Shaping a minibinder against ribosomal protein bS6

The starting design is a 68-residue minibinder that lays a strand and a helix against the β-sheet of its target, bS6, a protein of the bacterial small ribosomal subunit.

Target sequence: MQIGGSLRRYQAVLILDPDLEDKALEDFQAGFHKLLKKGKAVNVKELQADVRDMAHSIKKHPRTRFWRVAFDAEPDLIAKLKEEIRHDERLLRQMYLSVAPGQEEESSQEEKNG

Starting binder sequence: PEAFLAAAGLTLDEFIELAQRFPDYYFEVDGEFRSADEIDYSALSEEQLATLLEFFLYLEEERRRARQ

Co-folded model of the target and the binder:
């Protein structure tokens, strides 16, 4: 009942408009961080923020901008995040995932005690 | 669902094989988190399939780089 009784580690995989101007991208990202804070998410870490061309494997797949953020939160936050941003014009797709213990996060690995 | 994958150059079986390379990930589908083995791929919307495909391809690329 106290702290962190049900926090789980999640990642948001947000696929954004690849042609966003820097300001629009920054505004979206700041808004998402604000939603995380409002939902009491902690240990927030940006894992990926780049534009990818998916043509190698899918021939005609368009360019996409991936933004991936890891955070600890109560499971209820996932549905709230999803609803809050689902109509944003800057967002093309969103997906949320949970990772089994031992999964690597590229940006800062460290406790490899597995 | 198969029509989307075919446009991307994949059969459904190929997509499932790709997804099964990532058993440690649980993906939110219709409010529930499911592993690659738990997802009913034939029931996914085209939007869900597209999102999963893009992510699985990203993960596969990362795996290949890590296997250096």
């Amino acid at each position: 009942m106290q702290i962190g009784g049900s926090l789980r580690r999640y990642q948001a995989v947000l696929i954004l408009d690849p042609d966003l101007e820097d300001k629009a991208l920054e505004d979206f990202q700041a808004g998402f961080h604000k939603l995380l804070k409002k939902g009491k998410a902690v240990n927030v870490k940006e894992l990926q923020a780049d534009v990818r061309d998916m043509a190698h494997s899918i021939k005609k797949h368009p360019r996409t901008r991936f933004w991936r953020v890891a955070f600890d939160a109560e499971p209820d936050l996932i549905a709230k995040l999803k609803e809050e941003i689902r109509h944003d014009e800057r967002l093309l797709r969103q997906m949320y995932l949970s990772v089994a213990p031992g999964q690597e996060e590229e940006s800062s690995q460290e406790e490899k005690n597995g | 669902p198969e029509a989307f994958l075919a446009a991307a150059g994949l059969t459904l079986d190929e997509f499932i094989e790709l997804a099964q390379r990532f058993p440690d990930y649980y993906f939110e589908v219709d409010g529930e988190f499911r592993s690659a083995d738990e997802i009913d791929y034939s029931a996914l919307s085209e939007e869900q399939l597209a999102t999963l495909l893009e992510f699985f391809l990203y993960l596969e690329e990362e795996r290949r780089r890590a296997r250096q």

All structures and outcomes here are computed rather than measured, so every statement about binding is a prediction from a modelled interface.

The binder's first strand runs along the edge of the target's sheet, with backbone hydrogen bonds from binder E28, Y26 and the loop residue D24 to target Y96, S98 and A100, respectively. Binder E28 also forms a salt bridge with target K82, and F33, on the binder's second strand, rests among target Y10, I78, Y96 and L97. The binder's third helix crosses the face of the sheet, placing F55 on target V13, M95 and L97, and Y58 near target Q48, R52 and F66. Each mutant changes the binder and is compared with the incumbent, the best design up to that point.

1. What does E47H+L57F do in the third helix? The predicted effect is neutral, and the starting design remains the incumbent. Histidine 47 only grazes target R93, as the glutamate did. Binder L57 brushes target M54, whereas the larger phenylalanine leans on target H56, and binder T51 gains a hydrogen bond to target R93. These additions bring no net benefit, perhaps because they lie at the rim of the interface.

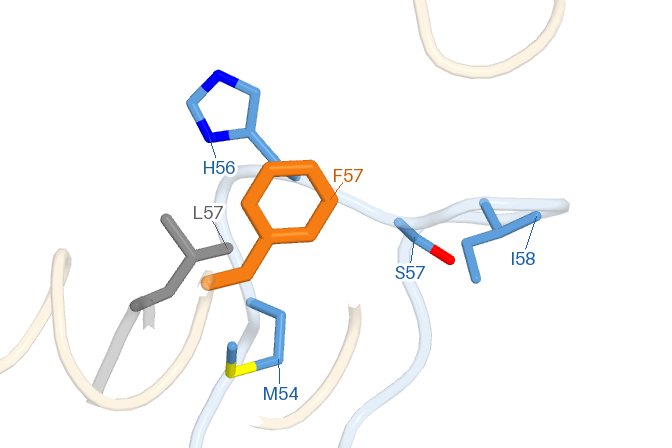
L57F near target M54, H56, S57 and I58, with the old side chain in gray, the new one in orange and the target's residues in blue. Dashes in these pictures mark polar contacts in a single prediction; a bond that most other predictions lack is treated as absent in the text.

2. How does D24I+F33W, which alters the loop and the second strand, compare? The modelled interaction stays about as strong, so neither mutation is kept. The pose shifts, however. Isoleucine 24 meets target M95 and gives up the backbone bond to target A100. The bulkier tryptophan keeps target Y96 but trades Y10, I78 and L97 for K82 and Q94, while the backbone bond to target S98 passes from binder Y26 to P23. The binder seems to exchange one arrangement for a comparable one.

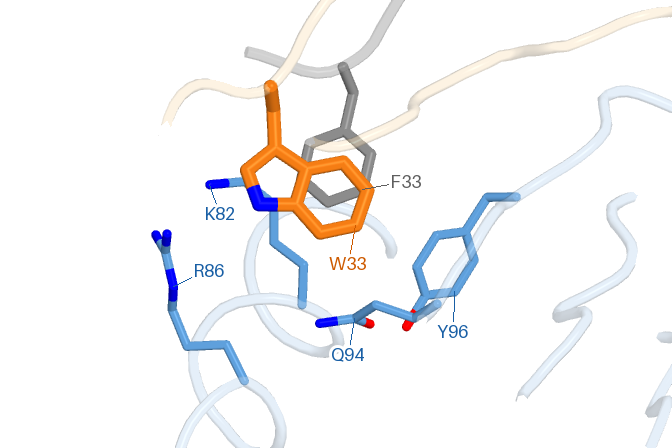
F33W beside target K82, R86, Q94 and Y96, with the old binder superimposed on the new pose.

3. What happens with L57I alone? It is predicted to be harmless but no help, and is set aside. The branched isoleucine sits against M54 and H61 of a target loop, where leucine only skimmed M54. Taken with the phenylalanine tried earlier, this suggests that position 57 accepts various hydrophobic shapes without much preference.

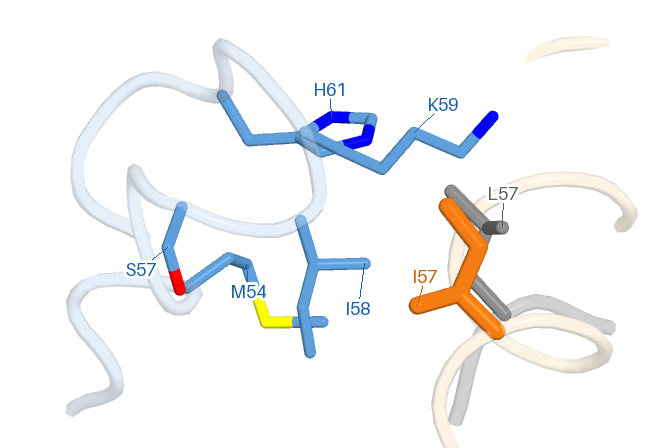
L57I with target M54, S57, I58, K59 and H61.

4. And Y58T, which replaces a ring in the third helix with a short hydroxyl side chain? Predicted binding is essentially unchanged, and the incumbent keeps its tyrosine. Binder Y58 hydrogen-bonds to target Q48 and lies against Q48, R52 and F66. Threonine still touches Q48 and F66 and directs a hydrogen bond to R52 instead, while binder F33 loses contact with target Y96. This partly polar patch appears to accept a hydroxyl group on either a large or a small frame.

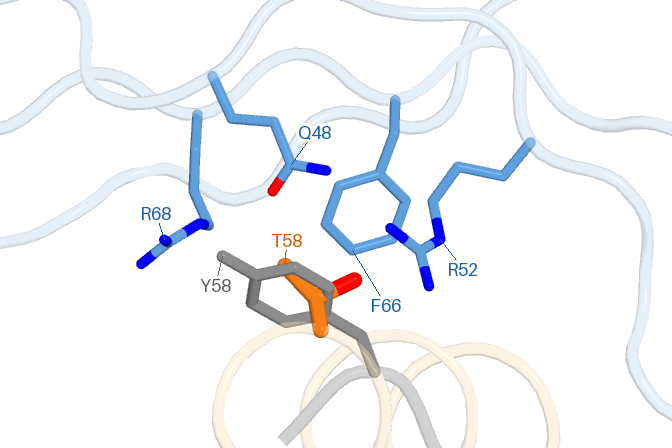
Y58T among target Q48, R52, F66 and R68.

5. What is the effect of Y26R in the first strand? It is predicted to strengthen binding, and this mutant becomes the incumbent. Arginine preserves the backbone bond to target S98 but drops the tyrosine's contact with target A100. The gains appear elsewhere: binder Y25 hydrogen-bonds to target R68, binder Y58 reaches target V13, and binder R65 settles against target R52. A positive charge might suit the nearby acidic tail of the target, but the arginine makes no salt bridge, so an indirect improvement in seating is just as plausible.

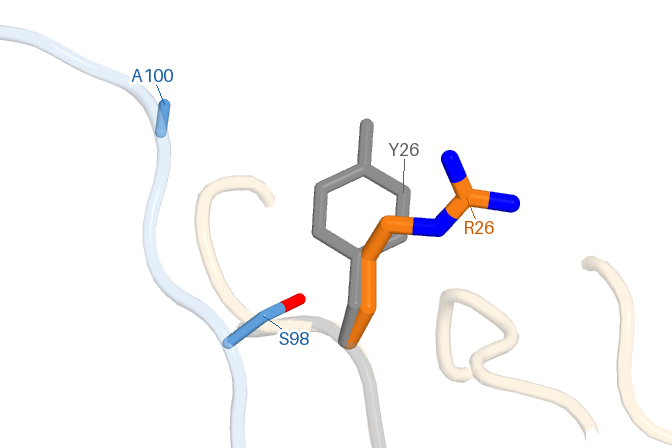
Y26R alongside target S98 and A100.

6. How does E28K+F33Y fare on the binder's two strands? It is expected to hurt badly and is discarded. The mutant cannot be placed on the target with confidence, so its contacts are unknown. In the incumbent, binder E28 pairs with target K82, and a lysine there would presumably turn attraction into repulsion. Tyrosine 33 would bring a hydroxyl into the largely hydrophobic site around target Y10, I78, Y96 and L97. Either mutation, or both, could be responsible.

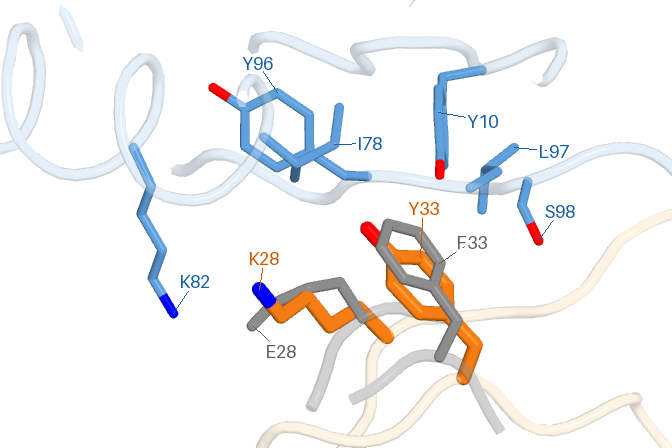
F33Y and E28K with target Y10, I78, K82, Y96, L97 and S98.

7. What comes of A50L in the third helix? The modelled interaction gets neither stronger nor weaker, and the incumbent stands. Binder A50 has only a glancing contact with target R93 in the incumbent, and leucine is similarly loose against target R93 and I58. The extra hydrophobic bulk apparently finds no pocket to fill.

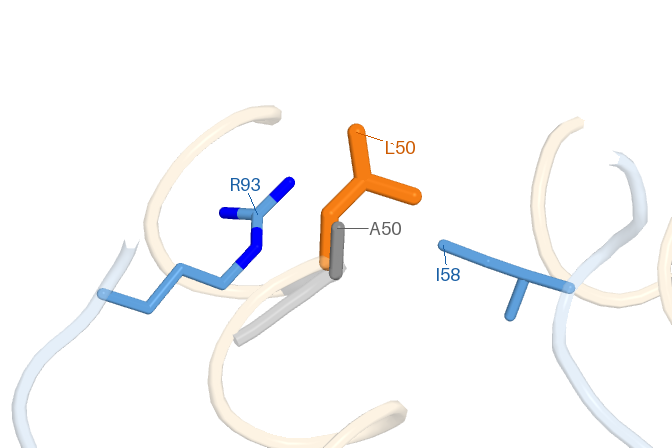
A50L near target I58 and R93.

8. What about L59M, farther along that helix? The predicted effect is positive, and M59 joins R26 in the new incumbent. Leucine falls just short of firm contact with target R68, whereas methionine lies against it. A longer, unbranched side chain can plausibly follow the aliphatic stem of an arginine more closely. Binder Y58 also moves from target V13 to R52, and the mutant comes out ahead despite losing the hydrogen bond from binder Y25 to target R68 and the contact of binder F33 with target S98.

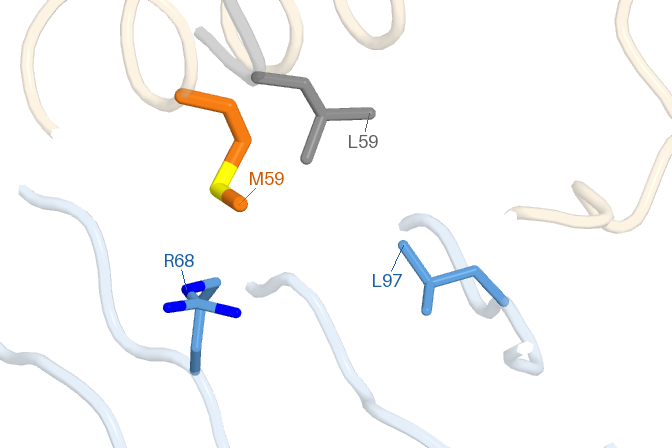
L59M next to target R68 and L97.

9. How does the first strand respond to F27L? The modelled interaction gets much weaker, so F27 stays. Leucine touches the same target residues as phenylalanine, M95 and L97. Elsewhere, binder T51 loses target R93 and binder F33 regains target S98. These small differences do not explain so large a drop. One inference is that the broad ring covers the hydrophobic patch, or supports the binder's own fold, in a way that leucine cannot.

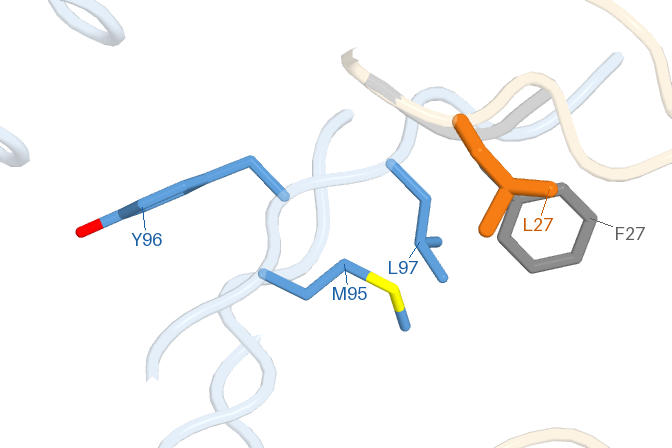
F27L over target M95, Y96 and L97.

10. What does D24V do in the loop before that strand? No real change in binding is predicted, and the mutation is not carried forward. Valine retains the backbone bond to target A100 and adds contact with target Q103. Binder Y25 now touches target E105 and hydrogen-bonds to the backbone of E106, and binder F33 picks up target S98. Removing a negative charge near this acidic tail is evidently not enough by itself.

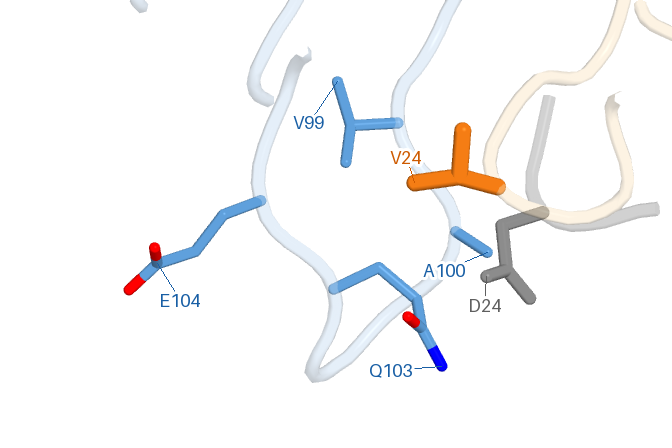
D24V beside target V99, A100, Q103 and E104.

11. What follows from D24Q+E54A, in the loop and the third helix? The pair is expected to help, and both mutations enter the incumbent. Like valine, glutamine 24 keeps the backbone bond to target A100 and touches Q103, but its long amide side chain also hydrogen-bonds to target E106. Binder E54 had contacted target I15 and I58 and formed a salt bridge with R93; alanine gives these up and nestles against target F66. Binder F33 gains target S98 as well. The new hydrogen bond may matter, as may removing a charge from hydrophobic surroundings, but neither mutation is tested alone.

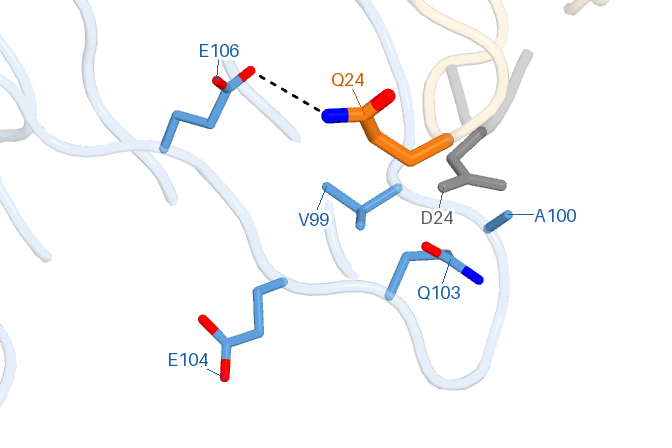
D24Q with target V99, A100, Q103, E104 and E106.

12. What is the result of A7E+R67Q, in the first and third helices? It is predicted to weaken binding sharply, and the incumbent is retained. Binder A7 only brushes target K59, and glutamate does little more, grazing S57 and K59. Position 67 has no lasting target contact as either arginine or glutamine. At a distance, binder F33 loses target Y96, and binder R63 loses its salt bridge with target E106. With so little direct contact at either mutated site, a disturbance of the binder's fold or seating is a possible cause.

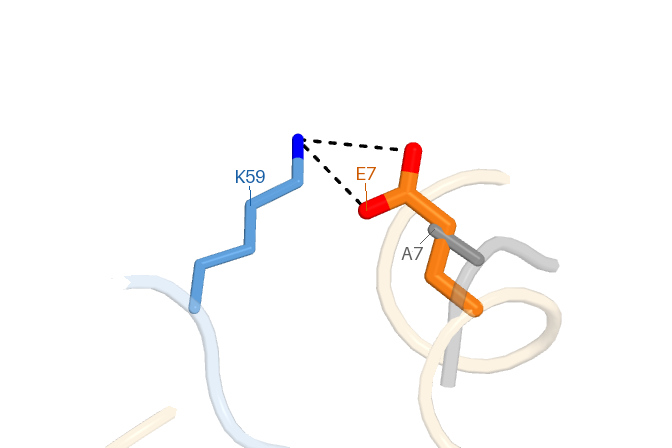
A7E near target K59.

13. How does F55M+E62K play out in the third helix? The predicted effect is negative, and the pair is dropped. Methionine 55 keeps the phenylalanine's contacts with target V13, M95 and L97 but loses R68. Binder E62 forms a salt bridge with target R52 while sitting near the like-charged D50; lysine reverses this, pairing with D50, facing the positive R52 and touching Q48. Binder Y25 gains hydrogen bonds to target Q11 and R68, but binder Q24 loses its bond to target E106, and binder F27 and E28 slip from close contact with target M95 and K82, respectively. Since the charge swap trades one conflict for another, the missing ring is a reasonable suspect, though it is not isolated.

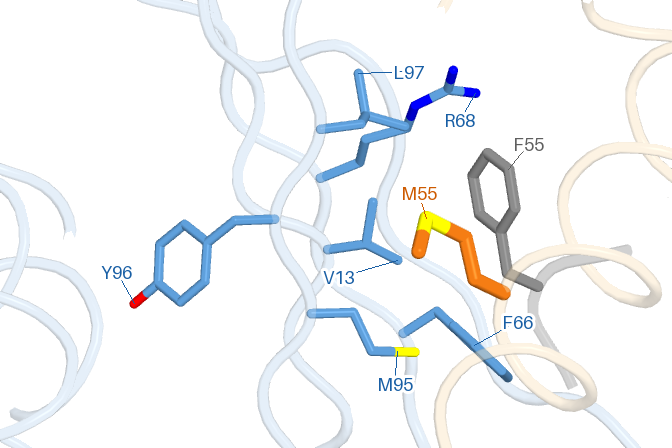
F55M among target V13, F66, R68, M95, Y96 and L97.

14. What if A7E is paired differently, as A7E+L52I? This mutant is predicted to be very harmful and is not kept. Glutamate 7 makes no lasting contact with the target, and isoleucine 52, in the third helix, touches target M95 just as leucine did. Binder T51 loses target R93, and the salt bridge from binder R63 to target E106 disappears. A7E now features in two strongly unfavorable mutants, which casts suspicion on it, although a β-branched isoleucine could also fit the helix poorly.

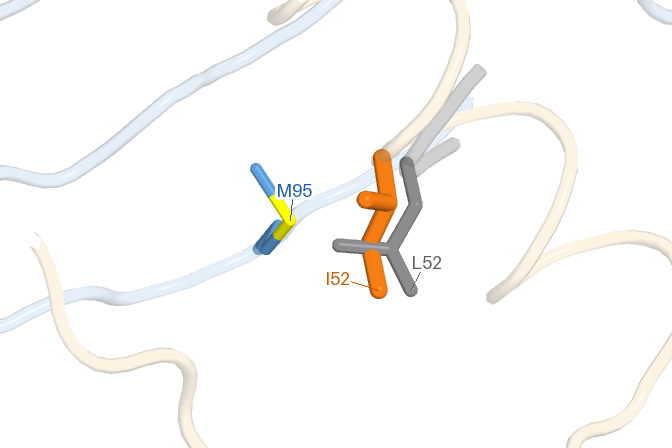
L52I against target M95.

15. What does F4A do in the first helix? Predicted binding falls steeply, so the incumbent keeps F4. Neither phenylalanine nor alanine has any sustained contact with the target here. Even so, binder Q24 and Y25 lose their hydrogen bonds to target E106, and binder F33 loses target Y96. The likely inference is that F4 supports the binder's own core, which holds the interface residues in position.

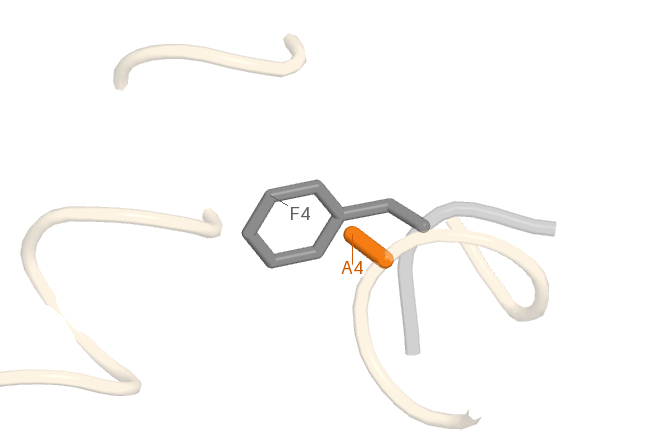
F4A with the old binder superimposed on the new pose and no target residue close enough to be drawn.

16. And F4A+E47D, which adds a mutation in the third helix? The modelled interaction is again far weaker, leaving the incumbent in place. Binder E47 only skims target R93, while the shorter aspartate closes against it and forms a salt bridge. Position 4 remains away from the target, binder F33 loses target Y96, and binder R63 loses its bridge to target E106. F4A alone already causes a large predicted loss, so the new bridge fails to rescue it, and the value of E47D by itself is unknown.

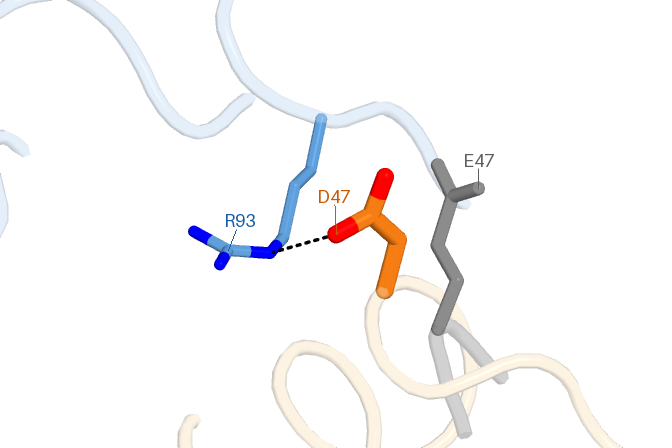
E47D beside target R93.

The best design overall is the incumbent from mutant 11, carrying D24Q+Y26R+E54A+L59M. It is predicted to bind far more strongly than the starting design, and its interface is modelled with confidence.

Final binder sequence: PEAFLAAAGLTLDEFIELAQRFPQYRFEVDGEFRSADEIDYSALSEEQLATLLAFFLYMEEERRRARQ

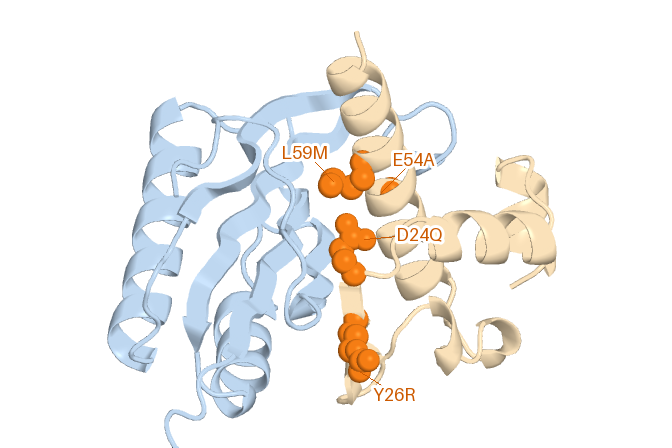
The whole final complex, with the target in pale blue, the binder in pale orange and the side chains that differ from the start as orange spheres.

For this target, the predictions favor a binder strand that pairs with the backbone of target Y96, S98 and A100, together with hydrophobic cover over target V13, M95 and L97. The clearest side-chain preference there is phenylalanine over leucine at binder position 27. Binder F55 and L52 on the same patch, F33 near target Y10 and I78, and an acidic E28 opposite target K82 are also worth keeping, though the evidence for them comes from paired mutations.

Around that center, the predictions favor arginine over tyrosine at binder position 26, a flexible methionine at 59 against target R68, and the combination of glutamine at 24, reaching target E106, with a small alanine at 54 beside target F66. Binder positions 50, 57 and 58 tolerate the alternatives tried but gain nothing from them. The predictions argue against shrinking F27 or F4, and more tentatively against glutamate at 7 or charge reversals at 28 and 62. They also suggest that extra contacts at the rim are no substitute for preserving the residues that hold the binder in shape.